# Mutating a minibinder against a DUF1398 family protein

The target is a DUF1398 family protein from Polynucleobacter sp.

Target sequence: MIDQNTKTVIEACAQKSHDGLITFPEVLGQLVSVGVQSYFVDYRLAYITYYLNSNEAYQIPTEMPTLPVPSPFKKEEMISAIRRAQGDQVRYPEFLRLTMLAGCVGYTVWITGKHVTYFGAQGETHIEHFPGQ

Starting binder sequence: RRRRRRRSPAARRRRAQIYVQLRAVVELFGFGDGVERAAEAIQREKEASGDDDDDDDVEILRGLLEAQRRNDEALFRRLLEELAA

All structures and effects on binding described here are computed, and none is measured.

## Leu28→Gln, Ala38→Tyr and Ala41→His

In the binder's first helix, Leu28 sits against target Leu28, Ile111, Lys114 and Phe130, while Ala38 and Ala41 in its second helix graze target Glu26. What happens when they become glutamine, tyrosine and histidine?

The predicted effect is strongly negative, with no reliable bound arrangement. A polar group in a greasy patch or crowding near Glu26 could be responsible. The starting binder remains the parent, the design on which new mutations are made.

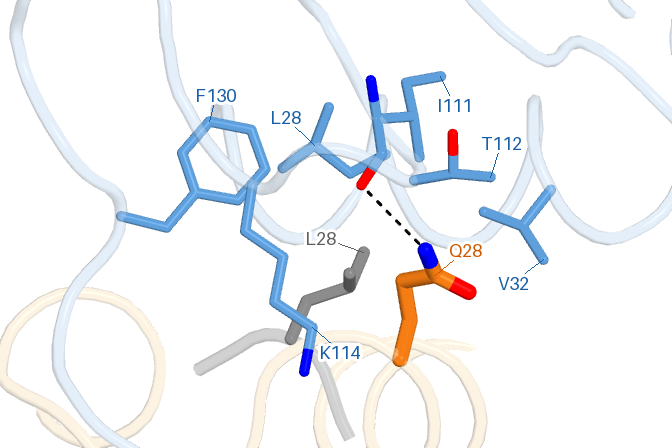
Leu28→Gln, with the old side chain gray, the new one orange, and target residues including Leu28, Ile111 and Phe130 blue. Here and below, any dashes link polar atoms that lie close in one sampled model; the discussion ignores those that don't recur across predictions.

## Gln17→Leu, Glu27→Asp and Phe29→Gln

Along the binder's first helix, Gln17 brushes target Asn5, Glu27 makes a backbone hydrogen bond to target Lys114, and Phe29 lies against target Phe24, Pro25, Leu28, Phe130 and Pro131. How do leucine, aspartate and glutamine fare in their places?

This design is far less likely to bind, by the model, and cannot be placed with confidence. Losing the phenylalanine ring is a plausible cause, though that mutation is not isolated.

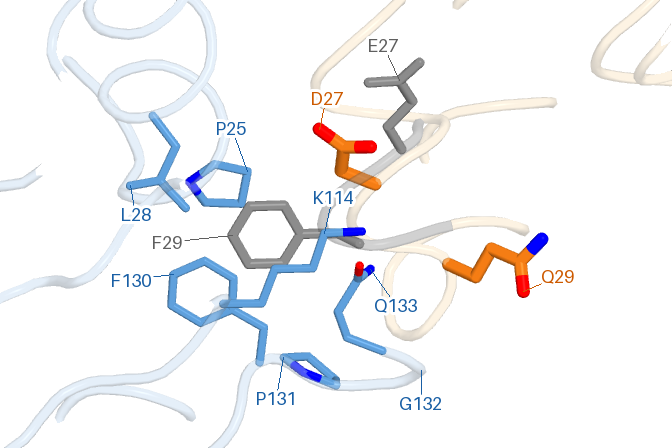
Phe29→Gln and Glu27→Asp near target Pro25, Lys114 and Phe130.

## Ala38→Lys

Binder Ala38 only grazes target Glu26. What does a positively charged lysine do here?

It is predicted to diminish binding sharply, and no dependable complex emerges. Despite the nearby negative charge, there may be too little room for a long side chain.

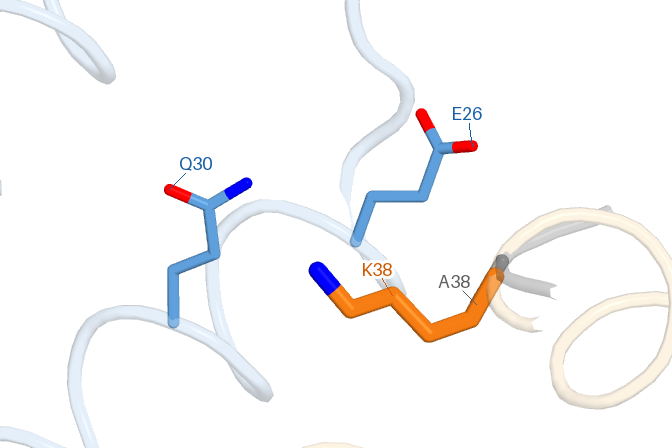
Ala38→Lys beside target Glu26 and Gln30.

## Val20→Leu

Val20, in the binder's first helix, rests on target Ser33. How does the longer leucine compare?

The predicted effect is positive, and this design becomes the parent. Leu20 meets the same serine, so the contacts offer no clear explanation, though its reach may give a snugger fit.

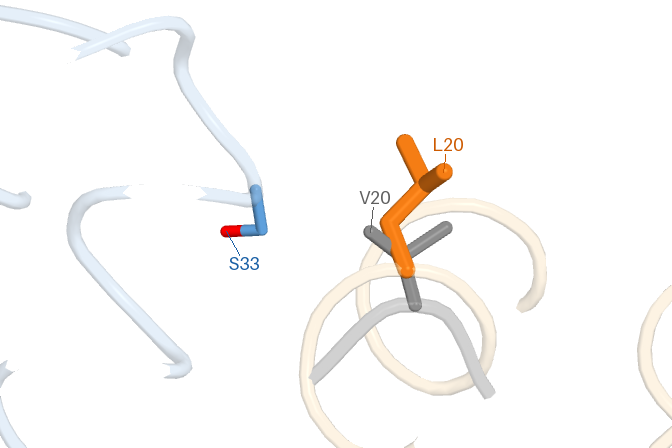
Val20→Leu beside target Ser33.

## Gln21→Ala and Ile42→Ala

Binder Gln21, in the first helix, lies against target Gly29 and Gln30, while Ile42 in the second has no lasting target contact. What follows from trimming both to alanine?

The pair is predicted to be beneficial and is carried forward. Ala21 keeps only the Gly29 contact. A small residue may let the helices settle closely over this glycine, although either mutation could contribute.

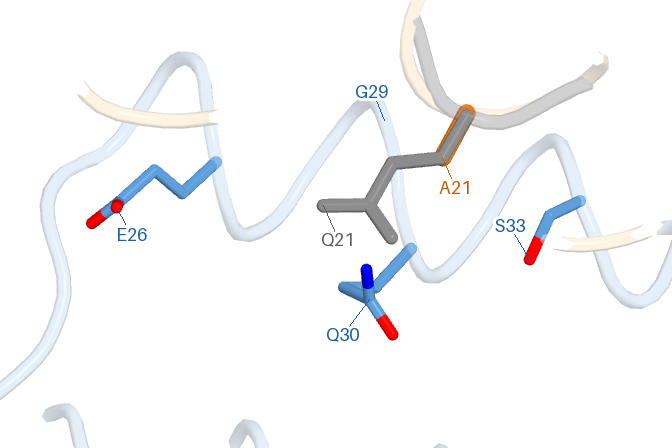
Gln21→Ala opposite target Gly29 and Gln30.

## Arg13→Gln

Arg13, in the binder's first helix, makes no consistent contact with the target. Does swapping it for uncharged glutamine matter?

The mutation is predicted to be neutral, and the parent stays. Gln13 just brushes target Asn5, probably too lightly to count.

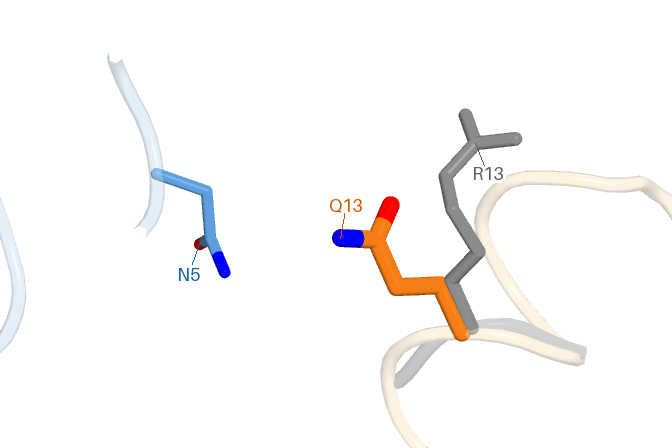
Arg13→Gln near target Asn5.

## Val25→Leu

Val25, in the binder's first helix, sits on target Pro25. What does leucine do at this position?

Binding becomes much less likely, by the model, which finds no convincing placement. Valine branches close to the backbone and leucine farther out, a shape that may clash with the rigid proline.

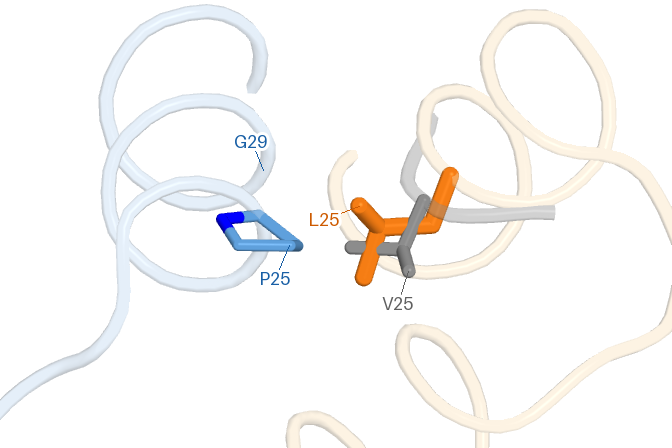
Val25→Leu near target Pro25 and Gly29.

## Glu27→Leu

In the parent, binder Glu27 touches target Lys114 only lightly. How does a hydrophobic leucine fare?

It is predicted to be highly deleterious, even though Leu27 makes a backbone hydrogen bond to Lys114. That bond needs no particular side chain, and a greasy group may be a poor neighbor for the charged lysine.

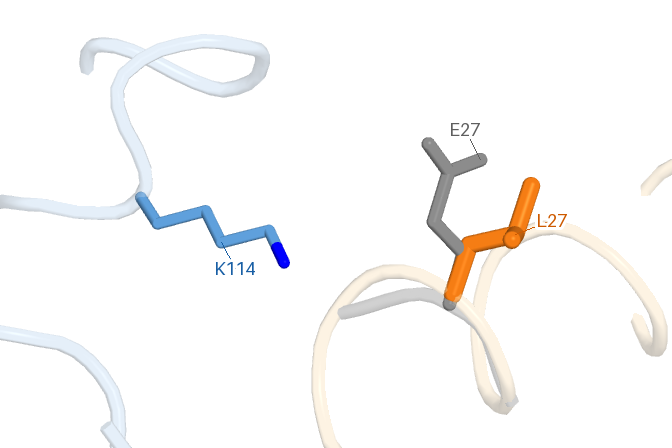
Glu27→Leu beside target Lys114.

## Ala21→Ser, Val25→Ile and Glu27→Arg

Binder Ala21 and Val25 rest on target Gly29 and Pro25 respectively, and Glu27 skims target Lys114. What if they become serine, isoleucine and arginine?

Predicted binding is essentially unchanged, so the parent is kept. Ser21 stays on Gly29, Ile25 reaches both Pro25 and Gly29, and Arg27 forms a backbone hydrogen bond to Lys114. Each may preserve what matters (small size, early branching and polarity), or their effects may cancel.

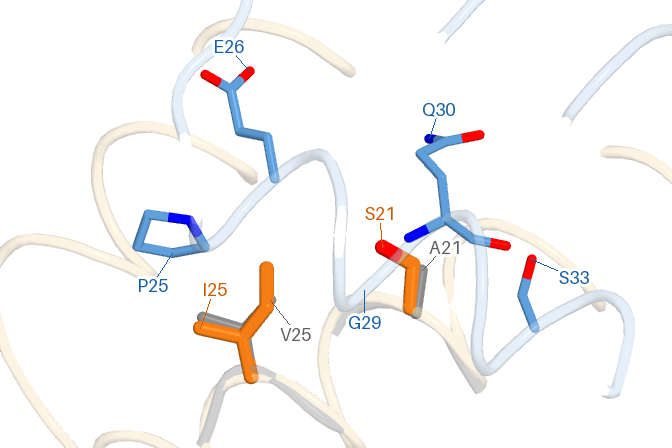
Ala21→Ser and Val25→Ile facing target Pro25 and Gly29.

## Phe29→Tyr

Binder Phe29 nestles among target Phe24, Pro25, Leu28, Phe130 and Pro131. What comes of adding a hydroxyl to its ring?

The predicted effect is negative. Tyr29 keeps the same neighbors, which suggests a cost for burying a polar group in this nonpolar pocket.

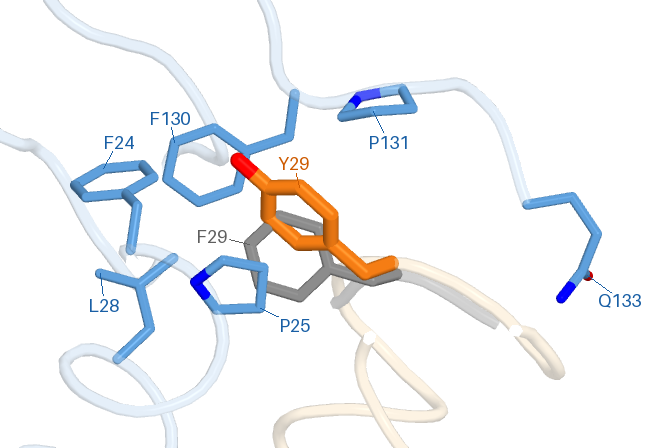
Phe29→Tyr among target Phe24, Pro25, Leu28, Phe130 and Pro131.

## Gln17→Tyr

Binder Gln17 now hydrogen-bonds to target Asn5. How does tyrosine compare?

The mutation is predicted to diminish binding greatly. Tyr17 retains the hydrogen bond and also presses against target Asn5 and Ser33, so the contacts do not explain the loss.

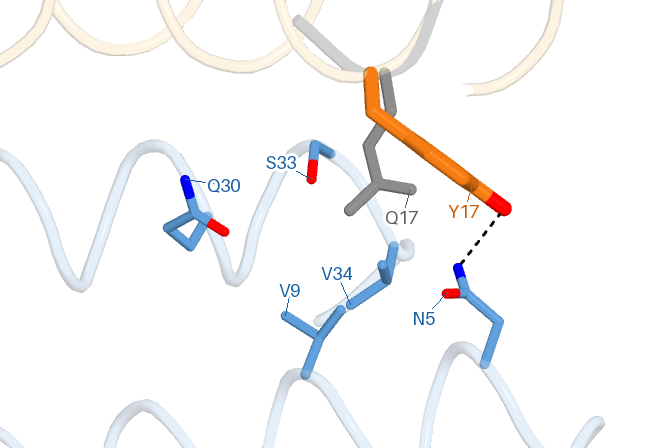
Gln17→Tyr near target Asn5, Val9 and Ser33.

## Gln17→Arg, Ala21→Gln and Ala42→Val

Binder Gln17 bonds to target Asn5, Ala21 sits on target Gly29, and Ala42 has no regular target partner. What do arginine, glutamine and valine bring?

Together they are predicted to be deleterious. Arg17 loses the hydrogen bond and merely skims target Asn5 and Ser33, while Gln21 regains target Gln30. The missing bond or the added bulk over Gly29 could be the cause.

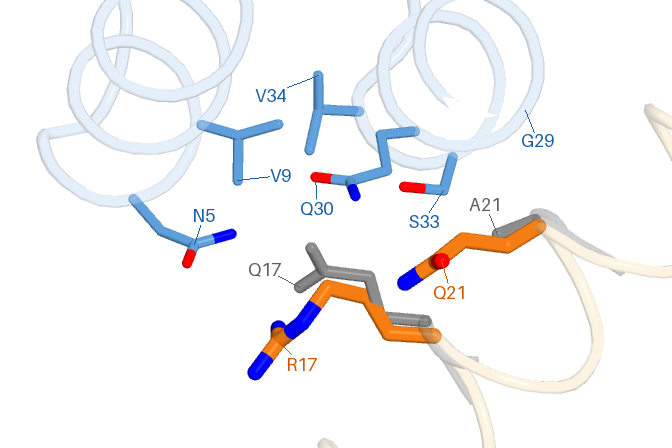
Ala21→Gln and Gln17→Arg near target Asn5, Gly29, Gln30 and Ser33.

## Leu28→Phe

Binder Leu28 occupies the patch formed by target Leu28, Ile111, Lys114 and Phe130. What does an aromatic ring do there?

It is predicted to boost binding, giving a new parent. Phe28 keeps those neighbors, adds target Val32 and forms a hydrogen bond between its backbone and that of target Gly132. The ring probably fills the patch more completely.

Elsewhere, binder Glu27 settles against target Lys114 in a salt bridge and Gln17 reaches target Ser33, while Phe29 loses target Phe130.

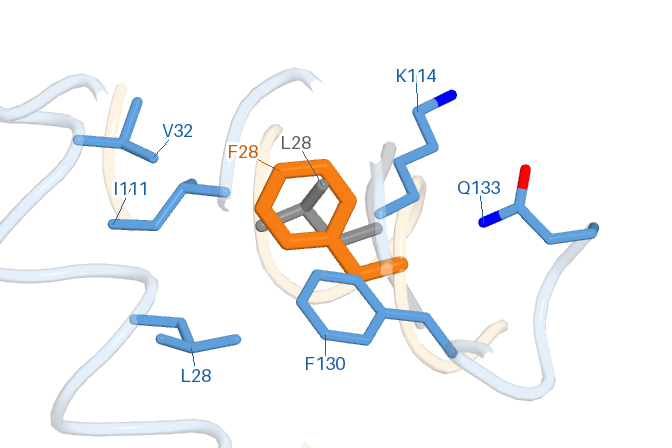
Leu28→Phe among target Leu28, Val32, Ile111, Lys114 and Phe130.

## Arg13→Asn, Ala21→Thr and Glu45→Tyr

In this parent, binder Arg13 forms a salt bridge with target Asp3 and leans on target Asn5. Ala21 covers target Gly29, and Glu45 in the second helix has no stable target contact. How do asparagine, threonine and tyrosine perform?

The design is less likely to bind, by the model. Asn13 lets go of the target, Thr21 moves to target Glu26 and Gln30, and Tyr45 hydrogen-bonds to Glu26. The binder shifts, bringing Phe28 onto target Phe24 and Pro25. Ala24 and Phe28 leave target Val32, and Glu27 no longer rests on target Lys114, losses that may outweigh the gains.

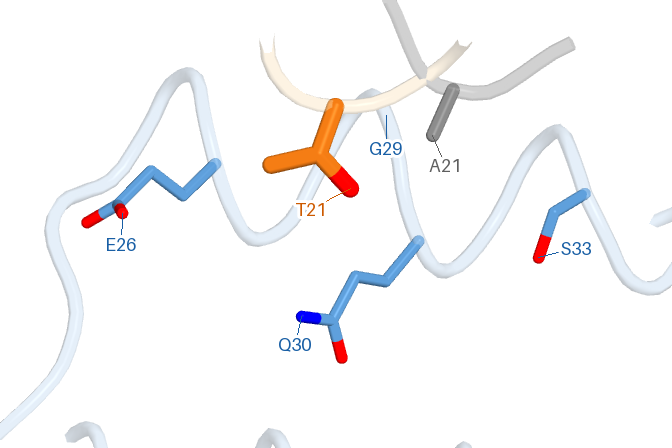
Ala21→Thr near target Glu26, Gly29 and Gln30.

## Ala21→Thr

What happens when binder Ala21, resting on target Gly29, becomes threonine with no other mutation?

On its own, this has a negative predicted effect. Thr21 contacts target Gly29 and Gln30 and hydrogen-bonds to the Gly29 backbone, but its branched bulk may cost more than the bond repays.

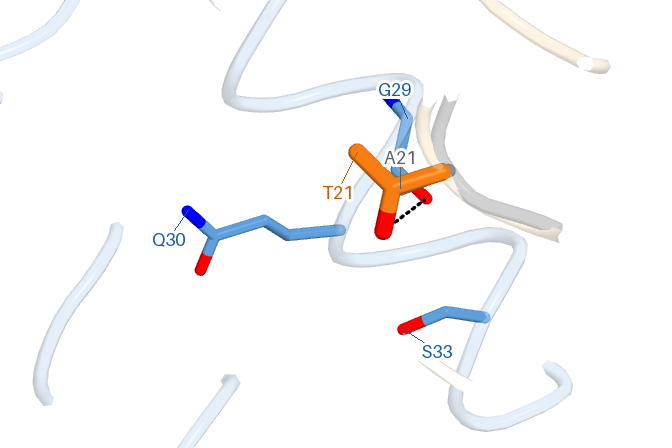
Ala21→Thr opposite target Gly29, Gln30 and Ser33.

## Arg13→Gln, Val26→Tyr and Gly34→Ser

Binder Arg13 engages target Asp3 and Asn5, Val26 in the first helix has no persistent target contact, and Gly34 in the second grazes target Pro25. What results from glutamine, tyrosine and serine at these sites?

The combination is predicted to be beneficial and becomes the parent. Gln13 gives up the Asp3 salt bridge and only brushes Asn5, Tyr26 finds no lasting partner, and Ser34 sits against Pro25. That closer contact or a steadier binder fold may help, but no single mutation can be credited.

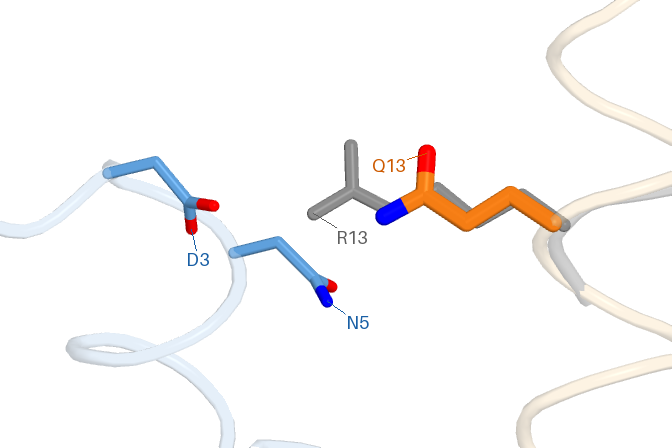
Arg13→Gln near target Asp3 and Asn5.

## Phe28→Trp

Binder Phe28 contacts target Leu28, Val32, Ile111, Lys114 and Phe130, with a backbone bond to target Gly132. How does the larger tryptophan compare?

The swap is predicted to diminish binding. Trp28 keeps all these contacts and binder Arg37 gains target Thr23, but Ala24 loses target Val32, and Glu27 loses its close fit and salt bridge with Lys114. The bigger ring may wedge its neighbors away.

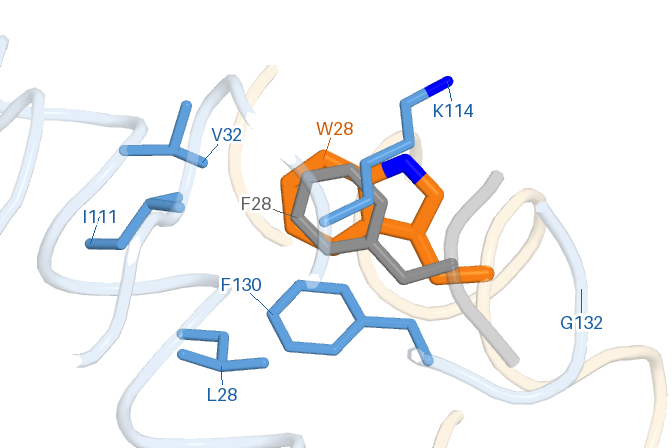
Phe28→Trp among target Val32, Ile111, Lys114, Phe130 and Gly132.

## The resulting binder

The best design carries Arg13→Gln, Val20→Leu, Gln21→Ala, Val26→Tyr, Leu28→Phe, Gly34→Ser and Ile42→Ala. By the model, it is far more likely to bind than the starting binder, and its interface is predicted with confidence.

Final sequence: RRRRRRRSPAARQRRAQIYLALRAVYEFFGFGDSVERAAEAAQREKEASGDDDDDDDVEILRGLLEAQRRNDEALFRRLLEELAA

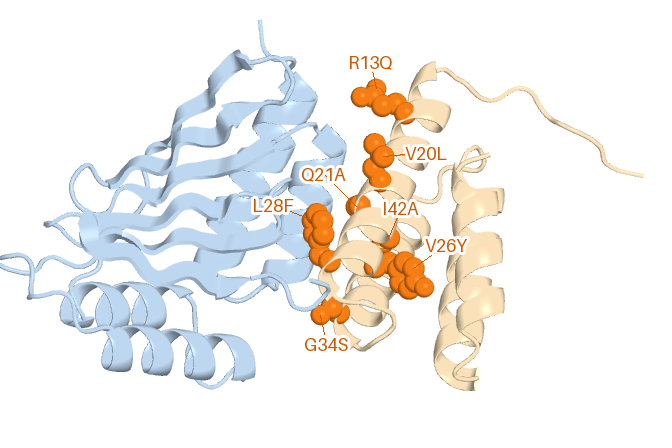
The final complex, with the target pale blue, the binder pale orange, and side chains that differ from the start as orange spheres.

## What the predictions favor

The predictions favor a hydrophobic center built on two binder phenylalanines. Phe28 covers target Leu28, Val32, Ile111, Lys114 and Phe130, while Phe29 meets target Phe24, Pro25, Leu28 and Pro131. Leucine appears too small at position 28 and tryptophan too large, and position 29 is better without a hydroxyl.

Along the target helix, they favor closely matched sizes: binder Leu20 on Ser33, small residues at 21 and 24 over Gly29 and Val32, and valine or perhaps isoleucine at 25 on Pro25. Around the rim, the preferred design is polar, pairing binder Gln17, Glu27, Ser34 and Arg37 with target Asn5, Lys114, Pro25 and Asp88 respectively.

They argue against tyrosine at binder position 17, threonine at 21, leucine at 25 or 27, and lysine at 38. Several of these add contacts, so an extra contact alone is a poor guide to predicted binding.